Designing an antibody Fv against an MliC family protein

The target is an MliC family protein from Paludibaculum: MLLASTLASATDLVVTLPGSKLLSRKVVQYSCDASAVKIGLPAVPFDVEYINGSGNNLATVPILGGLLIFANVSSASGARYAAQQYIWWEAKGSATLYLDSPAQKDKSVCQPVTRK

The starting Fv, numbered sequentially along each chain: VH: EVQLQQSGPELVQPGASVKISCKTSGYTFTNSNVHWVKQSHGKSLEWIGGIDPEDGKTSYKQSFKDKATLTVDKSSSTAYMELNSLTSEDSAVYYCATGLFDYWGQGTLVTVSA VL: DILLTQSPAILSVSPGERVSFSCRASQSVYKFLHWFQQRINGSPRLLIEYASRLASGIPSRFSGSGSGTDFTLTINSVESEDIADYYCQQIGSDEKTFGSGTKLEIK

Computed backbone of the complex, before any changes:
Amino acid sequence: MLLASTLASATDLVVTLPGSKLLSRKVVQYSCDASAVKIGLPAVPFDVEYINGSGNNLATVPILGGLLIFANVSSASGARYAAQQYIWWEAKGSATLYLDSPAQKDKSVCQPVTRK
Amino acid sequence: EVQLQQSGPELVQPGASVKISCKTSGYTFTNSNVHWVKQSHGKSLEWIGGIDPEDGKTSYKQSFKDKATLTVDKSSSTAYMELNSLTSEDSAVYYCATGLFDYWGQGTLVTVSA
Amino acid sequence: DILLTQSPAILSVSPGERVSFSCRASQSVYKFLHWFQQRINGSPRLLIEYASRLASGIPSRFSGSGSGTDFTLTINSVESEDIADYYCQQIGSDEKTFGSGTKLEIK
Repeated sequence: MLLASTLASATDLVVTLPGSKLLSRKVVQYSCDASAVKIGLPAVPFDVEYINGSGNNLATVPILGGLLIFANVSSASGARYAAQQYIWWEAKGSATLYLDSPAQKDKSVCQPVTRK
Repeated sequence: EVQLQQSGPELVQPGASVKISCKTSGYTFTNSNVHWVKQSHGKSLEWIGGIDPEDGKTSYKQSFKDKATLTVDKSSSTAYMELNSLTSEDSAVYYCATGLFDYWGQGTLVTVSA
Repeated sequence: DILLTQSPAILSVSPGERVSFSCRASQSVYKFLHWFQQRINGSPRLLIEYASRLASGIPSRFSGSGSGTDFTLTINSVESEDIADYYCQQIGSDEKTFGSGTKLEIK
């Protein structure tokens, strides 16, 4: 007997950027502390894709069962990305998701998954 | 178990100030903001502002910027809200809540009598 | 400022009926919408977080749906203990806002 499965539909976002350079893409898998689920991150390790090129720096992060596209914003240190009320801050080999701006206290600290 | 315990009811005269406390327990005080919410009798909830206990940074609803002052005492894990220049329009129940609004204090009734 | 409009102001239903509460935001708040229950003389109690996640300790008869601007809280079989005011709240902007509330009455 074949088991029926539910297929999720996907929506493509296509943006044609001027110029001839290809975008670079880098995927980093993260595992986050116990606060992750409370602010919308998955409970298990997940992938973040960093997309760079043509003056754009983006990160895609799984949030609340979807995928949010974060755009790079100015930062005194590290790489800071924003989407909705979230800040994804990458510095010194780790990343932190913040919620509840402007105080930015509700957070989860994430580490890259080490491969052996 | 997370708990937010507020100070007791206040009966005050117009023009006075009042300071309400919110003592927290059951979590690391500096890991979550504290928010304050006003509820006038028979009316909806109104956000006043929030404070980051680690560094004392605050955010206020514009209408409360000159009315409320939020502070914390890290050593006692306690947040405070001071309301100044009280009028009858300030008579309400005031709540404190954690940063994600998942835990609330029991409320503090403030009555400003003529 | 993001305004939250709740409708209707009063819902009057019999025990066991299904009831739905509406909350509309003046701007998109994505999924940053919470639902609260407040019984008479009680503190607000978180029911639904992030539009659709059931909060800890909340009975499964409560559910939430929506994203963006249109949100719904549903009680699939109303019980007498559900007599309360119900509020939506957005945390999708720096100034948090609450809806005006919907009163649930049991016939």

All structures and binding outcomes here come from computation, not experiment.

1. What happens on changing light-chain phenylalanine 32 to leucine and isoleucine 91 to leucine? Prediction: a gain over the starting design. Phe32 lay against target Gln84, Gln85 and Tyr86; Leu32 keeps the latter pair and trades Gln84 for Leu99. Position 91 only grazes target Gln85 either way. A smaller, flexible hydrophobe may fit better at 32, though neither change is tested alone. This variant becomes the reference, the design to beat.

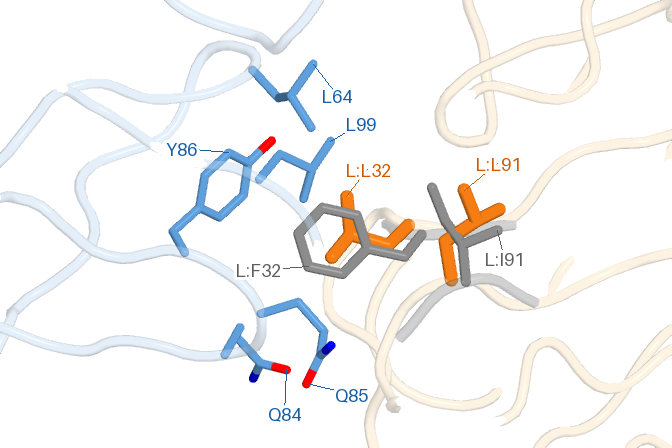
Light-chain Phe32 to Leu and Ile91 to Leu near target Gln85, Tyr86 and Leu99, with old side chains gray, new ones orange and target residues blue. The close-ups each come from a single predicted structure, whose polar contacts are dashed; the text goes by what most predictions agree on, which may be fewer bonds.

2. What about heavy-chain aspartate 102 to tyrosine with light-chain lysine 96 to asparagine? Prediction: the variant scores above the reference. The old residues formed salt bridges with target Lys38 and Asp100, respectively. Now Tyr102 brushes Lys38, and Asn96 hydrogen-bonds to target Gln104. The pose shifts, and heavy-chain Ser32 and Asn33 gain hydrogen bonds to target Asp106 and the Ala103 backbone. Burying charges costs hydration, so neutral partners may serve better here. Both changes are carried forward.

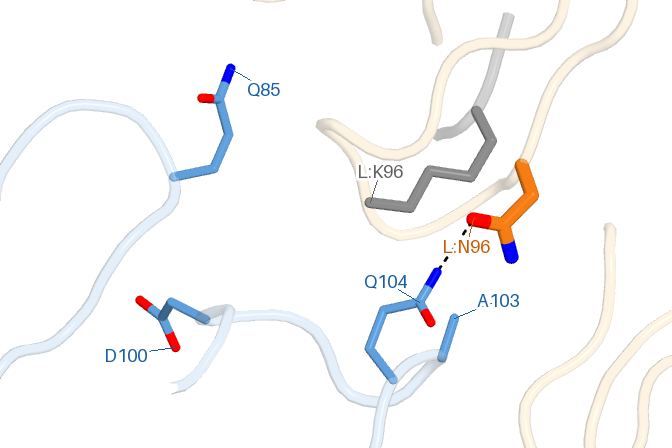
Light-chain Lys96 to Asn, with target Asp100, Ala103 and Gln104.

3. How does heavy-chain aspartate 52 to asparagine, plus leucine 100 to isoleucine, compare? Prediction: a loss. Asn52 hydrogen-bonds to the target's Ala103 backbone but cannot keep the salt bridge to Lys105. Ile100 retains target Lys38 and Asp106 and adds Leu99. As the pose shifts, light-chain Tyr30 leaves target Tyr86. The new contacts apparently do not repay what is given up, and the reference stands.

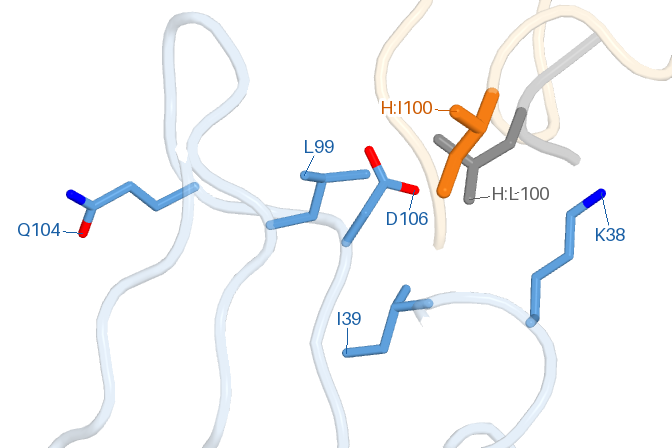
Heavy-chain Leu100 to Ile, with target Lys38, Leu99 and Asp106.

4. Suppose we change light-chain tyrosine 30 to histidine and leucine 32 to asparagine? Prediction: a large loss. Tyr30 covered target Leu68, Gln84 and Tyr86, while Leu32 met Gln85 and Tyr86. The variant cannot be placed reliably, so its contacts are unknown. More polar side chains plausibly suit this partly hydrophobic patch poorly.

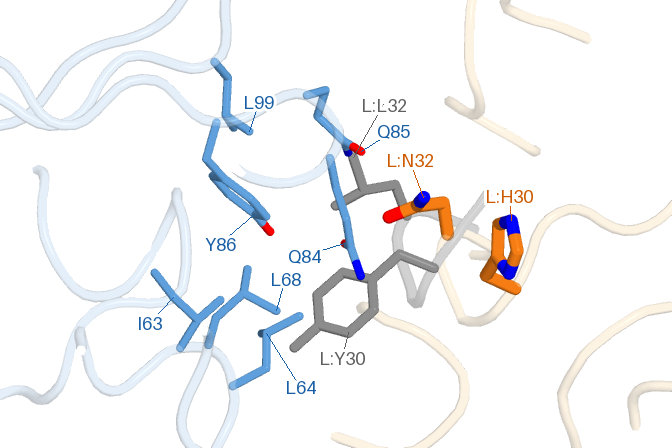
Light-chain Tyr30 to His and Leu32 to Asn, with target Leu68, Gln84, Gln85 and Tyr86.

5. What follows from light-chain leucine 32 to arginine and arginine 53 to isoleucine? Prediction: the variant ranks far lower, with no dependable binding pose. Arg53 had hydrogen-bonded to the target's Val37 backbone and rested on Val37 and Leu64; an isoleucine side chain cannot donate that bond. Arg32 would bring a charge to where leucine met target Tyr86. Either could be responsible.

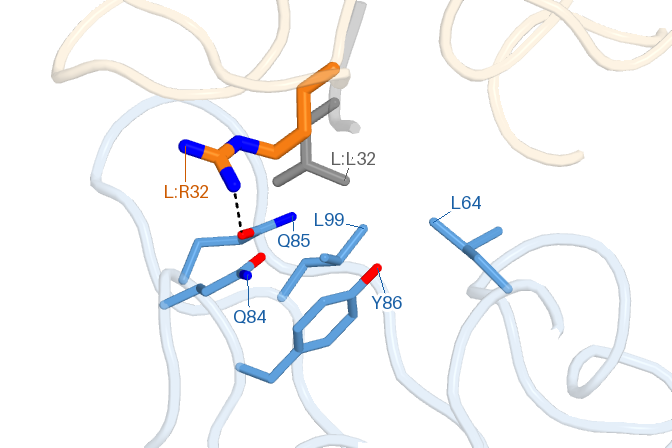
Light-chain Leu32 to Arg, with target Gln85, Tyr86 and Leu99.

6. And light-chain leucine 32 to phenylalanine with leucine 91 to isoleucine? Prediction: restoring these starting residues scores below the reference. Phe32 adds target Leu99 to Gln85 and Tyr86, and position 91 stays marginal. However, light-chain Tyr30 loses target Tyr86, and light-chain Lys31 loses its hydrogen bond to the target's Leu64 backbone. The ring may displace its neighbors. As in variant 1, the leucine pair is preferred.

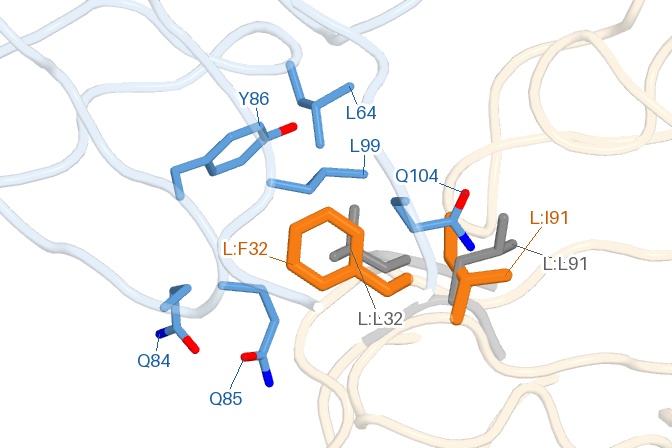
Light-chain Leu32 to Phe and Leu91 to Ile, with target Tyr86, Leu99 and Gln104.

7. What comes of heavy-chain asparagine 31 to threonine and serine 59 to leucine? Prediction: affinity is higher. Position 31 hardly reaches target Lys105 and Asp106 with either residue. Ser59 touched target Pro102, whereas Leu59 covers Ala103 too, a natural match of nonpolar surfaces. Heavy-chain His35 gains a hydrogen bond to target Gln104, and light-chain Asp94 gains one to Ser101. Leucine is the likelier contributor, though it is not isolated. This is the new reference.

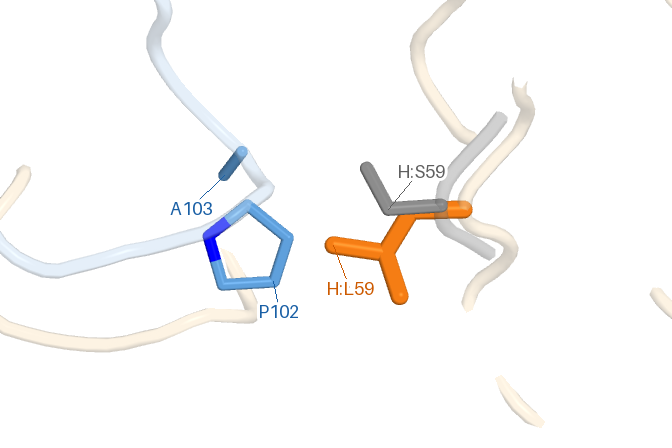
Heavy-chain Ser59 to Leu, with target Pro102 and Ala103.

8. Where does heavy-chain leucine 100 to isoleucine, with light-chain leucine 91 to tyrosine, leave us? Prediction: far below the reference. Leu100 spanned target Lys38, Gln104 and Asp106; Ile100 keeps only Lys38. Tyr91 reaches target Leu99, but heavy-chain Asn33 and His35 lose hydrogen bonds to the target's Pro102 backbone and Gln104. Different branching at 100 or extra bulk at 91 may unseat this target loop.

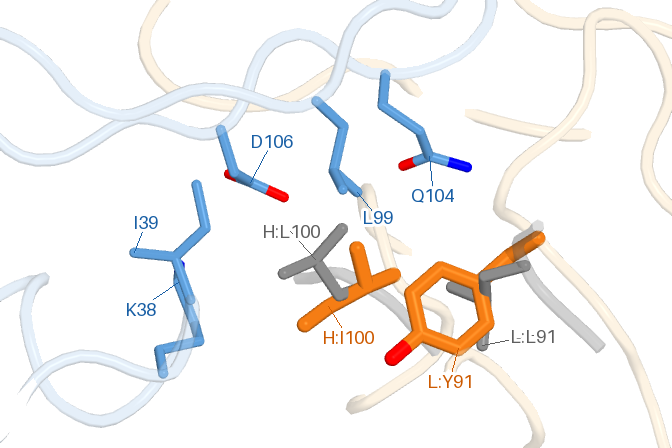
Heavy-chain Leu100 to Ile and light-chain Leu91 to Tyr, with target Lys38, Leu99, Gln104 and Asp106.

9. What is the effect of light-chain valine 29 to glutamate and serine 93 to valine? Prediction: the pair greatly impairs binding. Val29 only skimmed target Gln85, and Glu29 finds no lasting partner. Position 93 goes from slight contact to a backbone hydrogen bond with target Ser101. Yet light-chain Tyr30 loses target Leu68, and light-chain Lys31 loses its bond to Leu64. Val29 may support its own loop from within, a poor job for a charged residue.

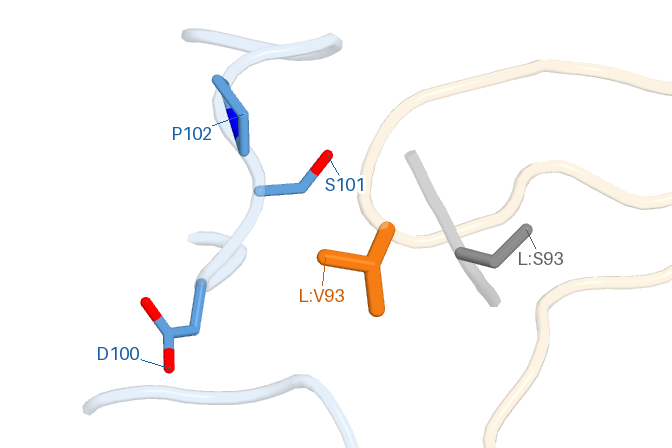
Light-chain Ser93 to Val, with target Asp100, Ser101 and Pro102.

10. How about light-chain leucine 91 to asparagine and serine 93 to phenylalanine? Prediction: a large loss. Asn91, like leucine, scarcely meets the target, while Phe93 gains a backbone hydrogen bond to target Ser101. Meanwhile heavy-chain Ser32, Asn33 and His35 lose bonds to target Asp106, Pro102 and Gln104. Peripheral light-chain residues may therefore help position the heavy chain's contacts.

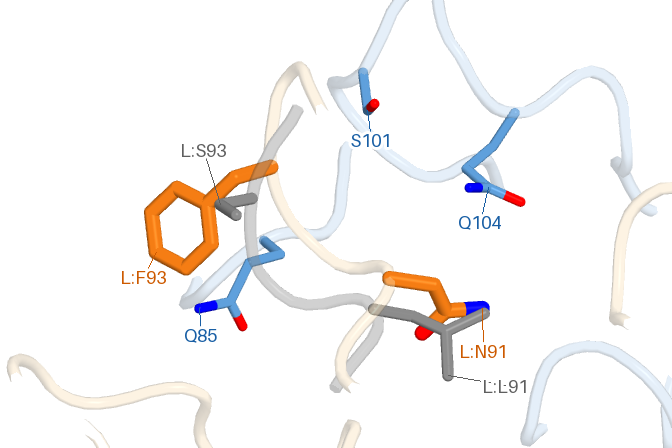
Light-chain Ser93 to Phe and Leu91 to Asn, with target Gln85, Ser101 and Gln104.

11. What if we change heavy-chain threonine 31 to asparagine and light-chain aspartate 94 to methionine? Prediction: affinity is much lower. Position 31 remains peripheral. Asp94 hydrogen-bonded to target Ser101 and lay against Pro102; Met94 only brushes them. Heavy-chain bonds to target Ala103 and Asp106 also disappear. Since earlier references carried Asn31, the missing carboxylate is the stronger suspect.

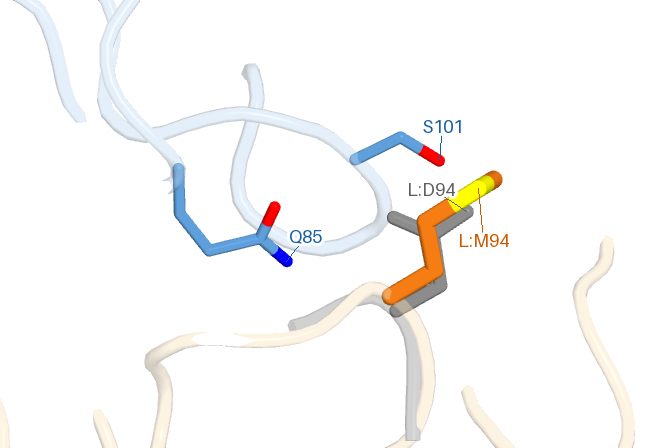
Light-chain Asp94 to Met, with the old binder overlaid on the new pose, near target Gln85 and Ser101.

12. How does the design respond to light-chain arginine 53 to serine and leucine 91 to histidine? Prediction: it ranks far lower. Ser53 appears too short to keep arginine's hydrogen bond to the target's Val37 backbone or its packing on Val37 and Leu64. His91 stays at the fringe, while heavy-chain His35 loses its bonds to target Ala103 and Gln104. Together with variant 5, this suggests that arginine's reach matters, without isolating it.

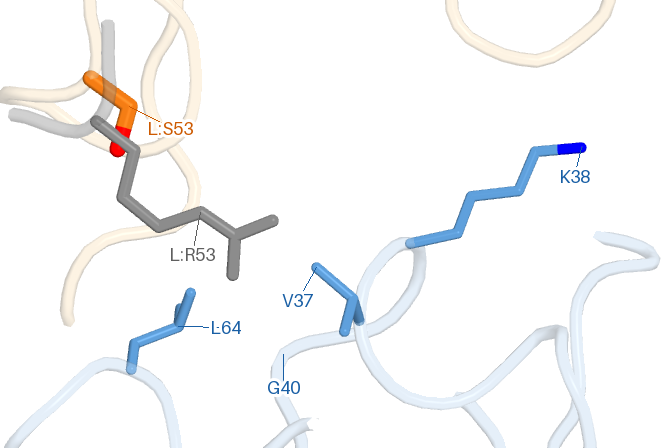
Light-chain Arg53 to Ser, with target Val37, Lys38 and Leu64.

13. What do heavy-chain aspartate 52 to asparagine and light-chain leucine 32 to phenylalanine do together? Prediction: they impair binding severely. Phe32 again adds target Leu99. Asn52 gives up the salt bridge to target Lys105 and holds no stable contact, and heavy-chain Thr30 loses its backbone bond to that lysine. Both variants with Asn52 rank lower, consistent with Lys105 favoring a negative partner, although Phe32 may share the cost.

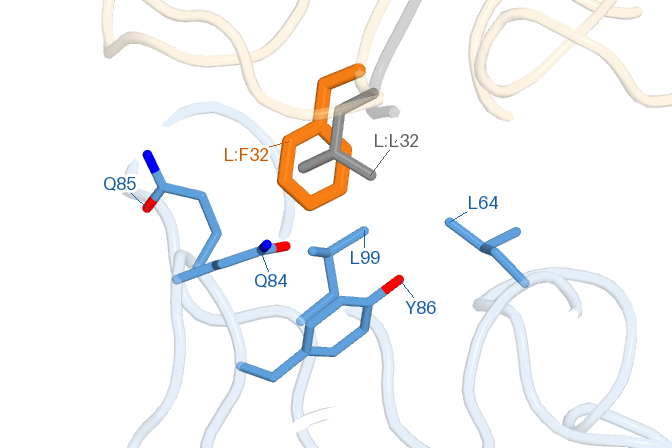
Light-chain Leu32 to Phe, with target Gln85, Tyr86 and Leu99.

14. What results from heavy-chain leucine 59 to tyrosine and glycine 99 to aspartate? Prediction: a large loss. Tyr59 keeps target Pro102 but not Ala103. Where glycine made little contact, Asp99 presses against target Ala103 and Gln104 and hydrogen-bonds to the Lys105 backbone. Heavy-chain Ser32, Asn33 and His35 all lose hydrogen bonds, so the added side chain may occupy space the target loop needs.

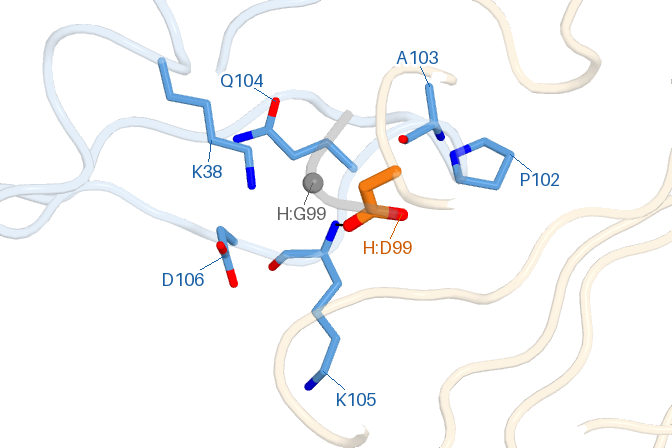
Heavy-chain Gly99 to Asp, with target Ala103, Gln104, Lys105 and Asp106.

15. And if we change heavy-chain serine 32 to lysine and histidine 35 to asparagine? Prediction: the variant scores far below the reference. Ser32 hydrogen-bonded to target Asp106; Lys32 instead sits close to target Lys38, where like charges probably repel. Asn35 preserves histidine's bond to the target's Ala103 backbone but misses Gln104, which light-chain Asn96 also stops bonding to.

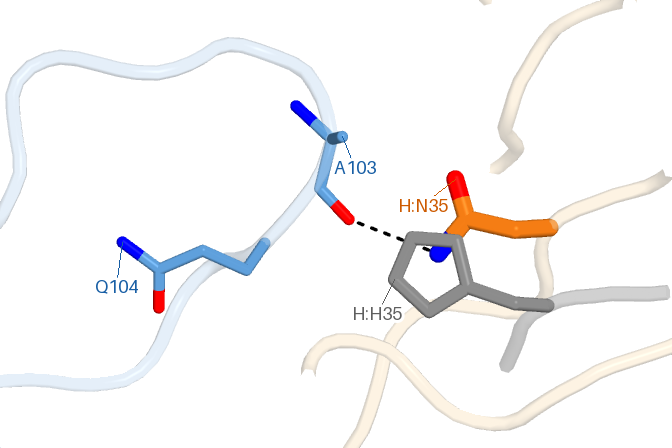
Heavy-chain His35 to Asn, with target Ala103 and Gln104.

16. What should we expect from heavy-chain phenylalanine 101 to glutamate and light-chain asparagine 96 to serine? Prediction: affinity is much lower. Phe101 grazed target Gln104 and Asn96 hydrogen-bonded to it; neither replacement keeps a consistent target contact. The pose shifts, and heavy-chain His35 loses its bond to Gln104 too. Serine may be too short, and glutamate may disturb packing within the antibody.

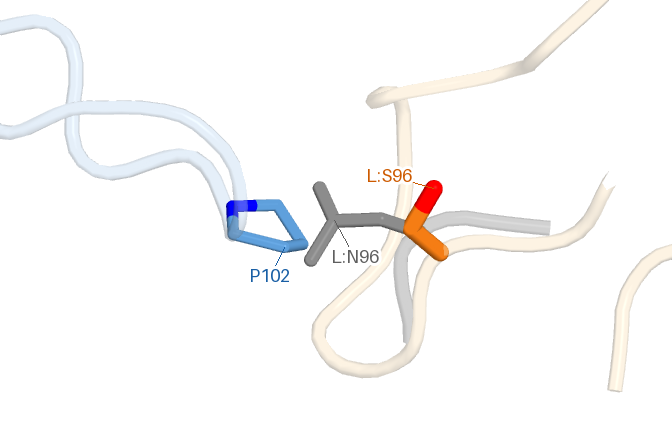
Light-chain Asn96 to Ser, with the old binder overlaid on the new pose, near target Pro102.

The best design overall is variant 7, with a large predicted gain over the start and a confidently modelled interface. It carries heavy-chain Thr31, Leu59 and Tyr102 and light-chain Leu32, Leu91 and Asn96: VH: EVQLQQSGPELVQPGASVKISCKTSGYTFTTSNVHWVKQSHGKSLEWIGGIDPEDGKTLYKQSFKDKATLTVDKSSSTAYMELNSLTSEDSAVYYCATGLFYYWGQGTLVTVSA VL: DILLTQSPAILSVSPGERVSFSCRASQSVYKLLHWFQQRINGSPRLLIEYASRLASGIPSRFSGSGSGTDFTLTINSVESEDIADYYCQQLGSDENTFGSGTKLEIK

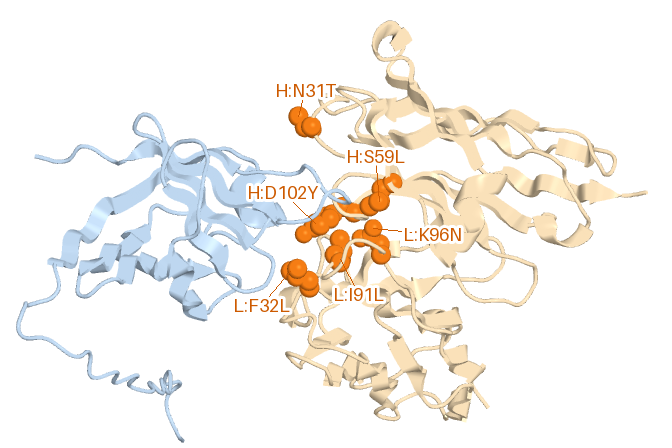
The final complex, with the target pale blue, the binder pale orange and side chains that differ from the start as orange spheres.

What, then, does this target want? Because changes came in pairs, preferences at single positions remain inferences. Along the target loop from Ser101 to Asp106, the predictions favor well-placed hydrogen bonding from heavy-chain Ser32, Asn33 and His35 and light-chain Asp94 and Asn96. Target Lys105 favors acidic partners, heavy-chain Asp52 and Glu54. Leucine suits heavy-chain 59, over target Pro102 and Ala103, and heavy-chain 100, which joins Tyr102 against target Lys38.

On the neighboring surface, the predictions favor aromatic Tyr30 and aliphatic Leu32 in the light chain, around target Tyr86. Light-chain Lys31, Tyr50 and Arg53 supply long hydrogen-bond donors that reach the target backbone at Leu64, Lys38 and Val37.

The predictions disfavor polar or charged residues at light-chain 32, a positive charge near target Lys38, and shortening light-chain Arg53 or neutralizing heavy-chain Asp52. They also favor preserving residues that make little contact themselves: light-chain Val29, Leu91 and Ser93 and heavy-chain Gly99 and Phe101. Against this target, a new contact seldom brings a predicted gain if it costs the hydrogen bonds around it.